The target is a Tsi6 domain-containing protein from Motiliproteus sp. MSK22-1.

Target sequence: MKKQLDERYMQVARACLQVLNNVNPAADRSQQIQEVYQAIDKAIADLYKKQEQDLAIAYAALREIAQMDASKDDLNRAINLANGVLPKHH

Starting minibinder sequence: MSEEEARREVRRELRARLREAVRLYREGRISIRELMGAVAGEFFRALDEGYKEDFLEVLQEVFREVESS

Predicted starting complex, target first:
């Protein structure tokens, strides 16, 4: 099921609703548009920044594992690298 | 057509369009950025046309439908 996707949707949706509720209707129209889109873009960027950070960490671990020499490195090091970036499930 | 009837029709149309956008997002047909862009566009149209409050109430209703499902 897409429960985690729904939570990310709701995070951005709540931020969006709060931004729109706070728009000053008497302010300059161009300023209103810029501020609304910038705030929505920031909320979306914050969502994706976390994902990009997690992906970069995972790729760094995979790159390090891929560079290992089986004759010189041991399996424990590879397992520790993988466990460091894999999500824990309970 | 009375003013009250006109506002009910506006709310019904807003609700239908916003529900459709949310459905497309949940089906993977549009991205979260595309969804929120559509929402912002509808907001500014509502602001220009004088039904900002109606829009915000409908938007909250539609967003809460996802939260409760």
């Amino acid at each position: 099921m897409k429960k985690q996707l729904d939570e990310r949707y709701m995070q951005v949706a709540r931020a969006c609703l709060q931004v729109l509720n706070n728009v000053n209707p008497a302010a300059d129209r161009s300023q209103q548009i810029q501020e609304v889109y910038q705030a929505i873009d920031k909320a979306i960027a914050d969502l994706y920044k976390k994902q990009e950070q997690d992906l970069a960490i995972a790729y760094a671990a995979l790159r390090e594992i891929a560079q290992m020499d089986a004759s010189k490195d041991d399996l424990n090091r590879a397992i520790n690298l993988a466990n460091g970036v894999l999500p824990k499930h309970h | 057509m009375s003013e009250e009837e006109a506002r009910r029709e506006v709310r019904r149309e807003l609700r239908a369009r916003l529900r459709e956008a949310v459905r497309l997002y949940r089906e993977g047909r549009i991205s979260i950025r595309e969804l929120m862009g559509a929402v912002a566009g509808e907001f500014f149209r509502a602001l220009d046309e004088g039904y900002k409050e109606d829009f915000l109430e409908v938007l909250q209703e539609v967003f809460r439908e996802v939260e409760s499902s």

All structures and binding effects described here are computed predictions, not experimental measurements.

The first mutant, F43I/F63Q, has lower predicted affinity than the starting design, which remains the incumbent. Phe43, on binder helix 2, originally rests against target Leu20 and Val23, while Phe63, on helix 3, meets target Tyr9 and Ala13. The mutant cannot be placed reliably on the target, so its contacts are unknown. Exchanging two aromatic rings for a smaller branched side chain and a polar amide plausibly reduces nonpolar packing, although the two effects cannot be separated.

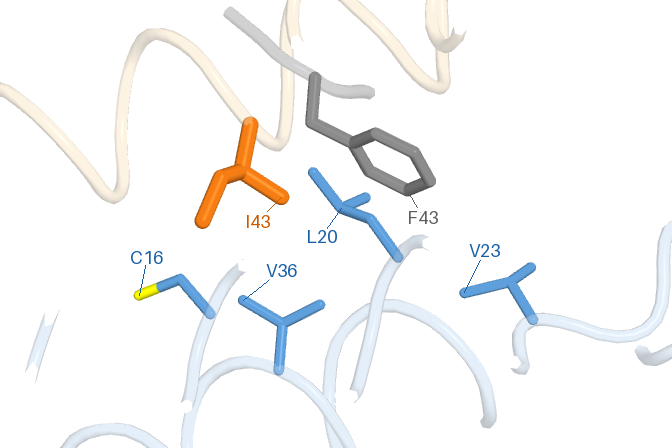
F43I is shown with the old side chain in gray, the new one in orange, and target Cys16, Leu20, Val23 and Val36 in blue. Here and below, any dashes link polar atoms that lie close in one sampled model; a bond that most other predictions lack is treated as absent in the text.

With Y25H/L59Y, predicted affinity increases, and this mutant becomes the incumbent. On helix 1, His25 keeps the contact that tyrosine made with target Tyr9. On helix 3, Leu59 touched target Leu17; Tyr59 retains that contact, reaches target Ala13 and forms a hydrogen bond to its backbone. Elsewhere, binder Phe55 gains contact with target Leu20, and binder Met36 loses target Ala13. The longer reach and hydroxyl of Tyr59 offer a plausible explanation, but neither mutation is tested alone.

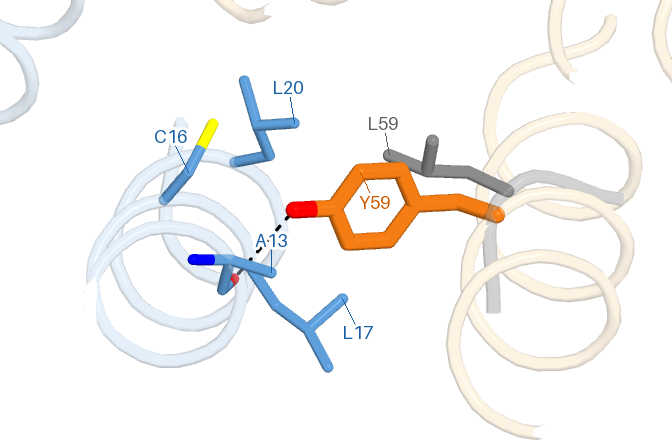
L59Y is shown beside target Ala13, Cys16, Leu17 and Leu20.

G37A/A40R, on helix 2, decreases predicted affinity. In the incumbent, Gly37 only grazes target Tyr37, and Ala40 sits against the same ring. Both replacements add bulk, and no dependable binding geometry emerges. Small residues may be what allows the helix to approach this tyrosine closely.

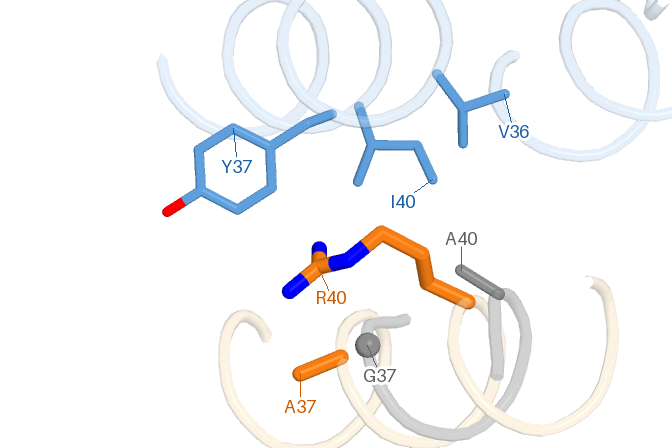
G37A and A40R appear with target Val36, Tyr37 and Ile40.

For F43L/K52R, predicted affinity decreases sharply. The mutations replace the ring lying against target Leu20 and Val23 and the helix 3 lysine that donates a hydrogen bond to the backbone of target Val23. Leucine is still hydrophobic but may not cover the same surface, and arginine presents its donors in a different geometry. The modelled complex is too uncertain to show which matters.

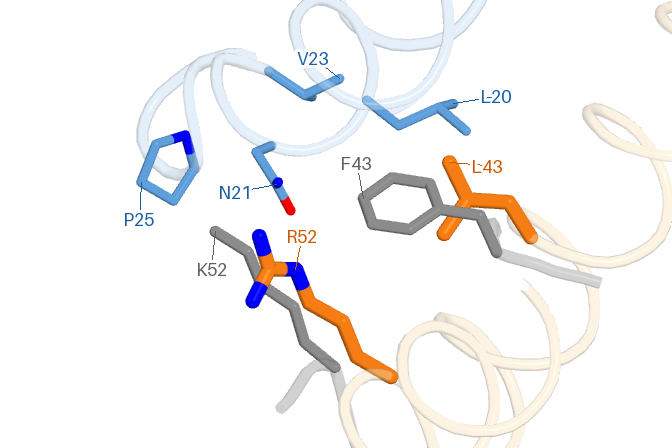
F43L and K52R are drawn with target Leu20, Asn21, Val23 and Pro25.

The single mutation F44Y produces a large decrease in predicted affinity. Phe44, on helix 2, nestles among target Arg29, Gln32, Ile33 and Val36. Tyrosine adds only a hydroxyl at the tip of the ring, yet the binder no longer adopts a well-defined position. The site may lack either room for that oxygen or a partner to compensate for removing it from water.

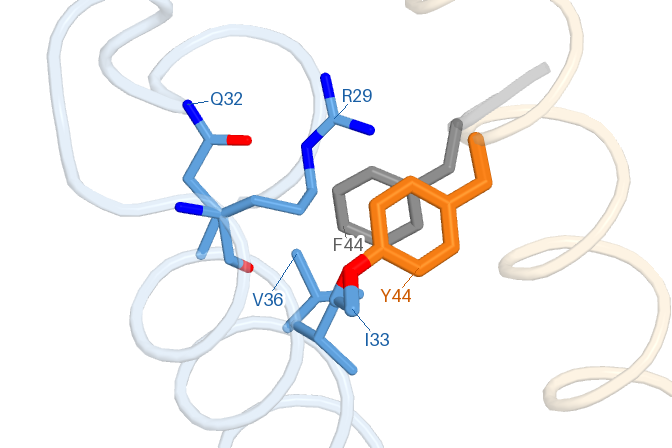
F44Y is shown among target Arg29, Gln32, Ile33 and Val36.

Predicted affinity decreases when M36Q/G37F is introduced into helix 2. Met36 normally lies on a nonpolar patch formed by target Val12, Cys16 and Ile40. The new contacts cannot be established, but glutamine would bring a polar amide to this patch, while phenylalanine could crowd target Tyr37 where glycine leaves space.

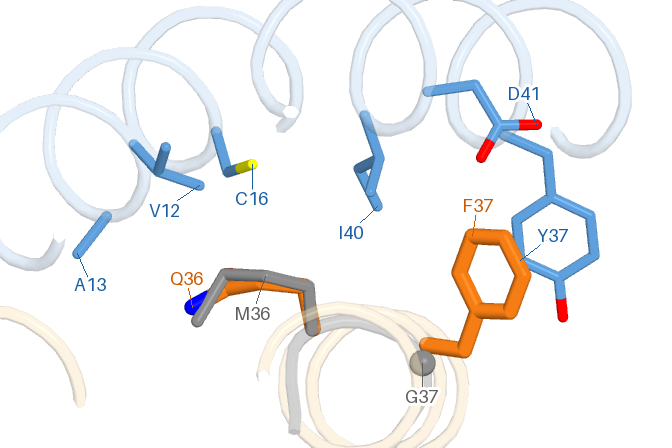
M36Q and G37F appear with target Val12, Cys16, Tyr37, Ile40 and their neighbours.

I32M/K52R leaves predicted affinity essentially unchanged and is not carried forward. On helix 2, Met32 preserves the contacts of isoleucine with target Tyr9 and Ile44 and adds Val12. Arg52 hydrogen-bonds to the target backbone at Leu20 and Asn21, whereas lysine did so at Val23. Additional contacts thus need not improve a design. The tolerance of arginine here also hints that F43L was the costly part of F43L/K52R.

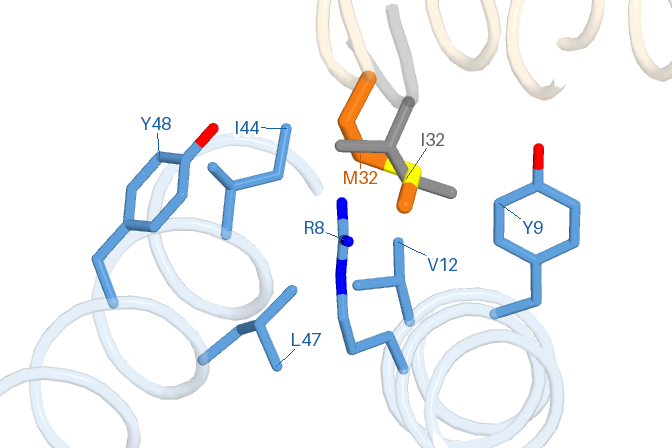
I32M is drawn with nearby target residues, including Tyr9, Val12 and Ile44.

M36I causes predicted affinity to decrease steeply. Methionine spans target Val12, Cys16 and Ile40, whereas isoleucine yields no trustworthy arrangement of the complex. Since both are nonpolar and of similar volume, hydrophobicity alone appears insufficient. The patch probably suits a long, flexible side chain better than one that branches next to the backbone.

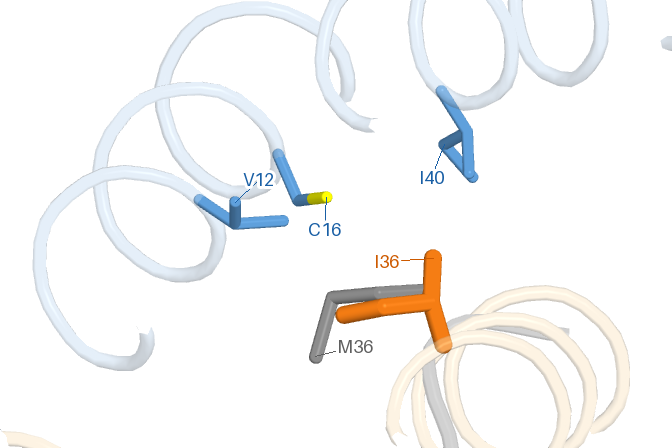
M36I is shown against target Val12, Cys16 and Ile40.

In the F44L/L47Y mutant, predicted affinity is greatly decreased. Both positions lie on helix 2, where Phe44 contacts target Arg29, Gln32, Ile33 and Val36, and binder Leu47 touches target Pro25. Leucine might underfill the first site, and tyrosine might be too bulky for the second. Without a credible model of the bound mutant, both explanations remain open.

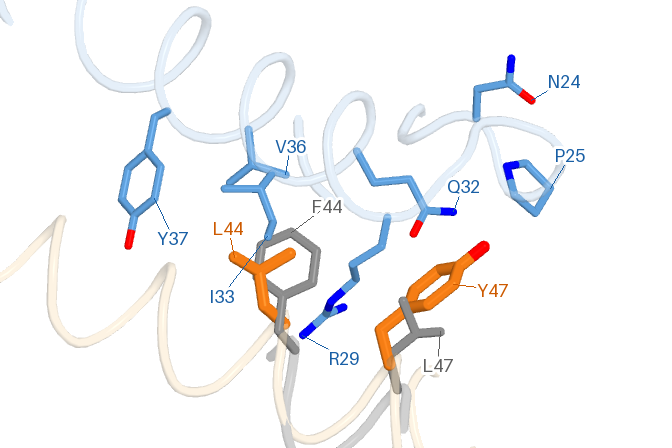
F44L and L47Y appear with target residues including Pro25, Arg29, Gln32, Ile33 and Val36.

F63M brings a large increase in predicted affinity and joins Y25H/L59Y in the incumbent. Phenylalanine at this helix 3 position contacted target Tyr9 and Ala13; methionine keeps Ala13 and now lies against target Met10 and Arg14. As the only mutation, it accounts for the gain. Its flexible chain probably follows the target helix better than a rigid ring does. Glutamine is similarly flexible but more polar, and its earlier pairing with F43I prevents a direct comparison.

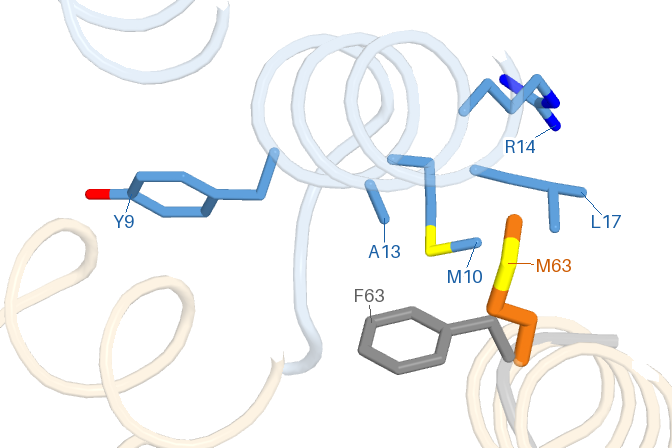
F63M is shown with target Tyr9, Met10, Ala13, Arg14 and Leu17.

With Q60H, on helix 3, predicted affinity decreases substantially. Gln60 leans on target Leu17, presumably through its methylene groups, while the histidine mutant has no settled placement. A stiff imidazole ring may fit poorly there, although this modest contact does not readily explain so large a loss.

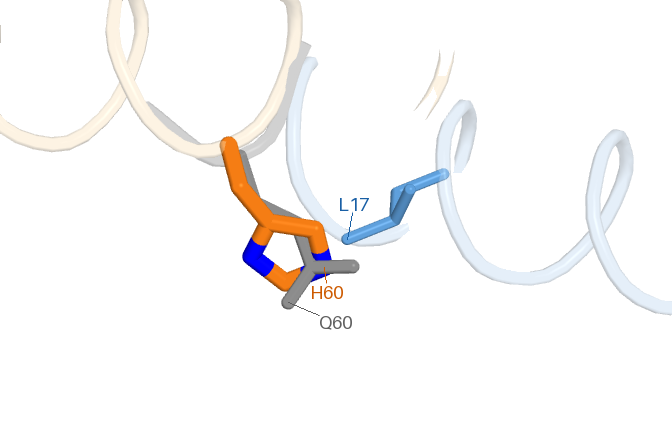
Q60H is drawn next to target Leu17.

Introducing M36E strongly decreases predicted affinity. The bound structure becomes uncertain, but in the place of methionine, glutamate would put a carboxylate against target Val12, Cys16 and Ile40, none of which can balance its charge. Together with M36I, this suggests that the position needs both the shape and the nonpolar character of methionine.

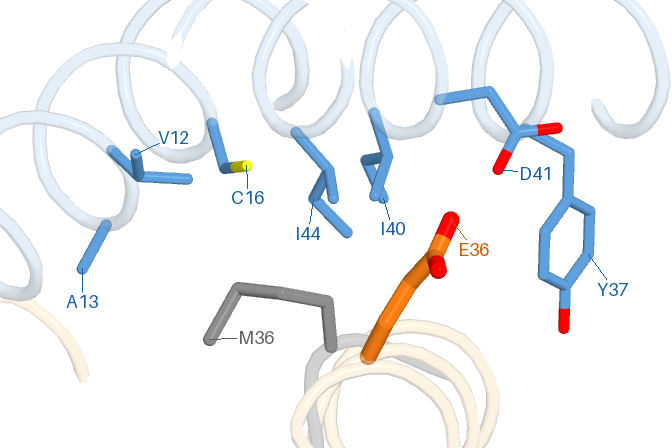
M36E appears with target Val12, Cys16, Ile40, Asp41 and surrounding residues.

The combination F44Y/D48P gives a pronounced decrease in predicted affinity. Besides altering the ring beside target Ile33 and Val36, it removes the aspartate that forms a salt bridge with target Arg29, and no reliable new contacts can be assigned. Proline may also distort helix 2. F44Y alone was already very costly in an earlier incumbent, however, so the contribution of D48P is unknown.

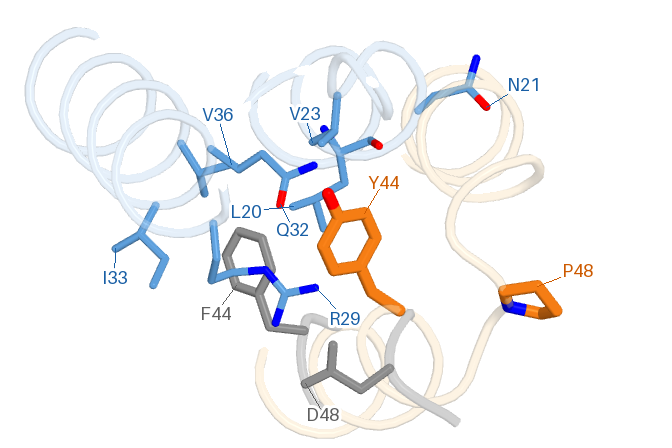
F44Y/D48P is laid onto the incumbent's pose, with target residues including Arg29, Gln32, Ile33 and Val36.

Predicted affinity increases with E13R/H25Y, and both helix 1 mutations pass into the incumbent. Binder position 13 makes no persistent target contact as either glutamate or arginine. The restored Tyr25 keeps the contacts of histidine with target Leu5 and Tyr9 and adds a hydrogen bond to the Leu5 backbone, while binder Phe43 gains contact with target Val36. The hydrogen bond is a plausible source of the gain, but an indirect effect of the charge reversal cannot be excluded.

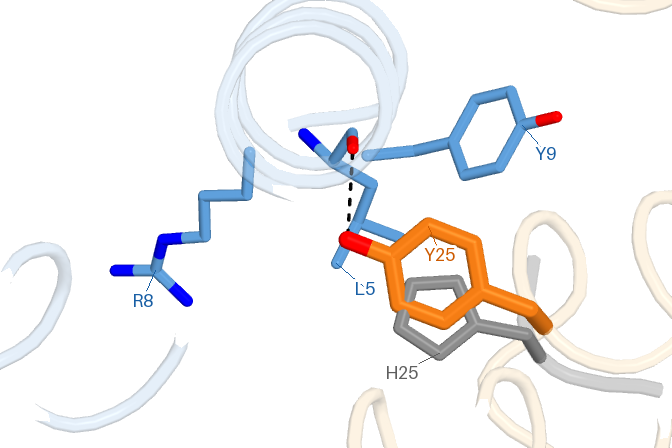
H25Y is shown beside target Leu5, Arg8 and Tyr9.

For I32V/K52V, the result is a large decrease in predicted affinity. In the incumbent, Ile32 touches target Val12 and Ile44, and Lys52 lies along target Asn21 while hydrogen-bonding to the backbones of Asn21 and Val23. Valine shortens the first side chain and removes the donor from the second, and the binder's placement becomes unclear. The contrast with the tolerated I32M/K52R suggests that reach or hydrogen bonding matters at one or both sites.

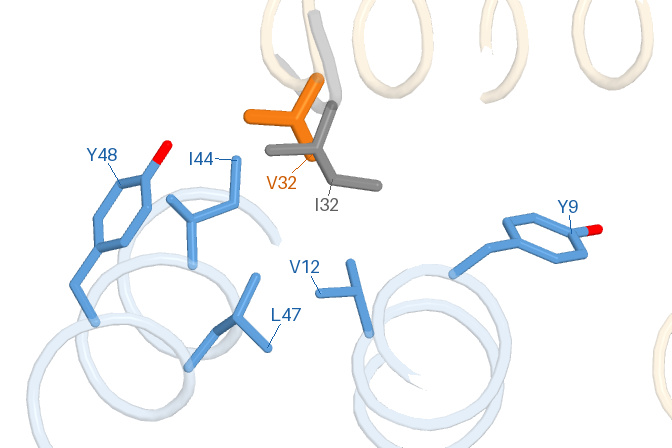
I32V is superimposed on the incumbent's pose, near target Tyr9, Val12, Ile44, Leu47 and Tyr48.

Y59V/E67I, on helix 3, decreases predicted affinity severely. Tyr59 covers target Ala13, Leu17 and Leu20 and bonds to the Ala13 backbone, while Glu67 touches target Met10 and pairs with Arg14. No convincing complex is obtained for the mutant. Its side chains can supply neither the hydrogen bond nor the salt bridge, and either loss, or the smaller surface of valine, could be responsible.

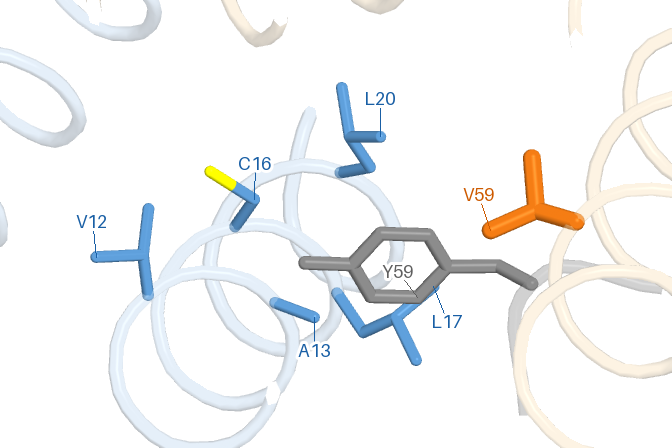
Y59V is drawn with target Val12, Ala13, Cys16, Leu17 and Leu20.

When G37K/F43L is applied, predicted affinity decreases by a wide margin. Lysine adds a long, charged side chain where glycine skims target Tyr37, and leucine replaces the ring bridging target Leu20, Val23 and Val36. The new contacts are undetermined. The result agrees with earlier losses involving these positions, though neither has been mutated alone.

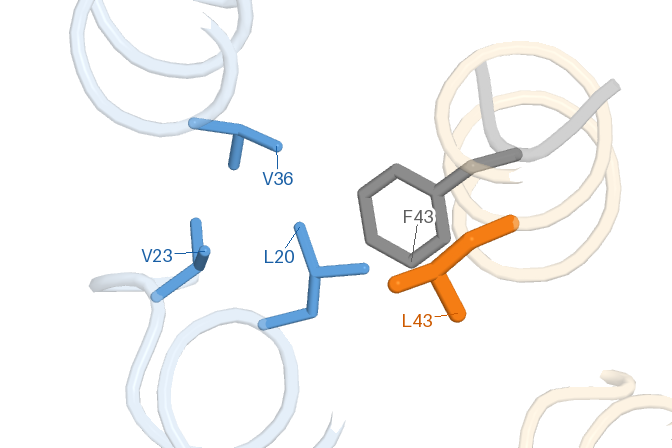
F43L appears with target Leu20, Val23 and Val36.

With Q60M/V62I, predicted affinity stays about level, and the incumbent is retained. Met60 rests on target Leu17 as glutamine did, and Ile62, like valine, only brushes target Tyr9. The amide at position 60 therefore seems dispensable. Set against Q60H, the result suggests that a flexible, unbranched side chain is the relevant feature.

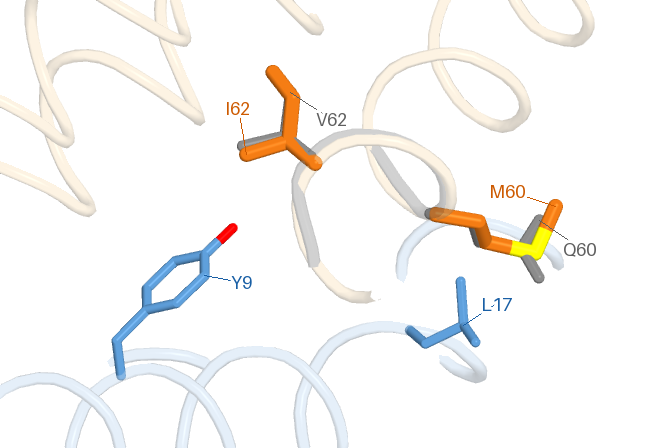
Q60M and V62I are shown with target Tyr9 and Leu17.

Y25H/F43N leads to a steep decrease in predicted affinity. It removes the hydroxyl that reaches the backbone of target Leu5 and substitutes a small polar residue for the ring against target Leu20, Val23 and Val36, leaving the complex poorly defined. Earlier incumbents accommodated His25, so Asn43 is the likelier cause, although this pair does not isolate it.

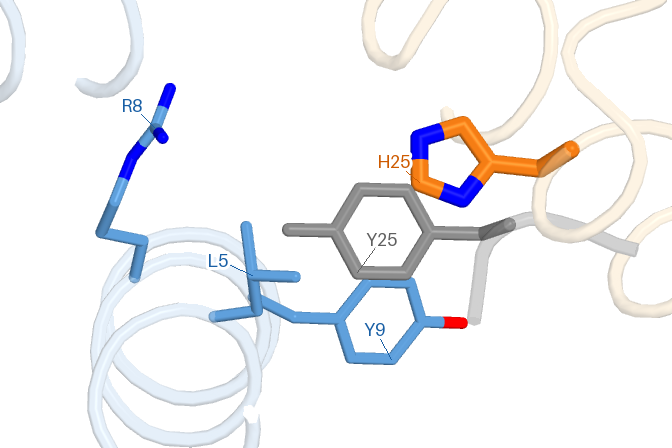
Y25H is drawn beside target Leu5, Arg8 and Tyr9.

The best design overall carries E13R/L59Y/F63M, with position 25 returned to its original tyrosine. Its predicted affinity is far higher than that of the starting design, and its interface is modelled with confidence.

Final sequence: MSEEEARREVRRRLRARLREAVRLYREGRISIRELMGAVAGEFFRALDEGYKEDFLEVYQEVMREVESS

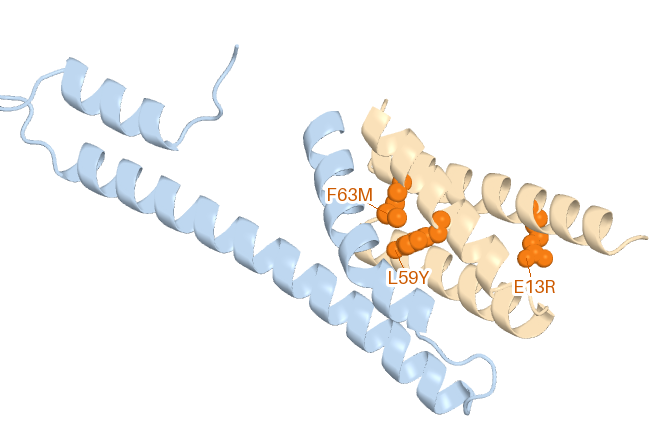
The whole final complex is shown with the target in pale blue, the binder in pale orange, and the side chains of E13R/L59Y/F63M as orange spheres.

The predictions favor a binder whose helix 2 closely matches the target's nonpolar surface: a flexible Met36 on target Val12, Cys16 and Ile40, an aromatic Phe43 on target Leu20, Val23 and Val36, and an unsubstituted Phe44 ring beside target Ile33 and Val36. Small residues at binder positions 37 and 40 appear to suit target Tyr37. On helix 3, the clearest gain comes from Met63, lying along target Tyr9, Met10, Ala13 and Arg14. The favored design also reaches the target backbone through the hydrogen-bond donors Tyr25, Lys52 and Tyr59. It retains salt bridges from binder Arg26, Arg33, Asp48 and Glu67 to target Asp6, Asp41, Arg29 and Arg14, respectively, although their individual value is untested.

Methionine at binder position 32 or 60, arginine at 52 and isoleucine at 62 are tolerated in the pairs examined. Single mutations argue against early branching or negative charge at 36, a ring hydroxyl at 44 and histidine at 60. Paired mutations argue, less specifically, against replacing Phe43, enlarging residues 37 and 40, or shortening residues 32, 52 and 59.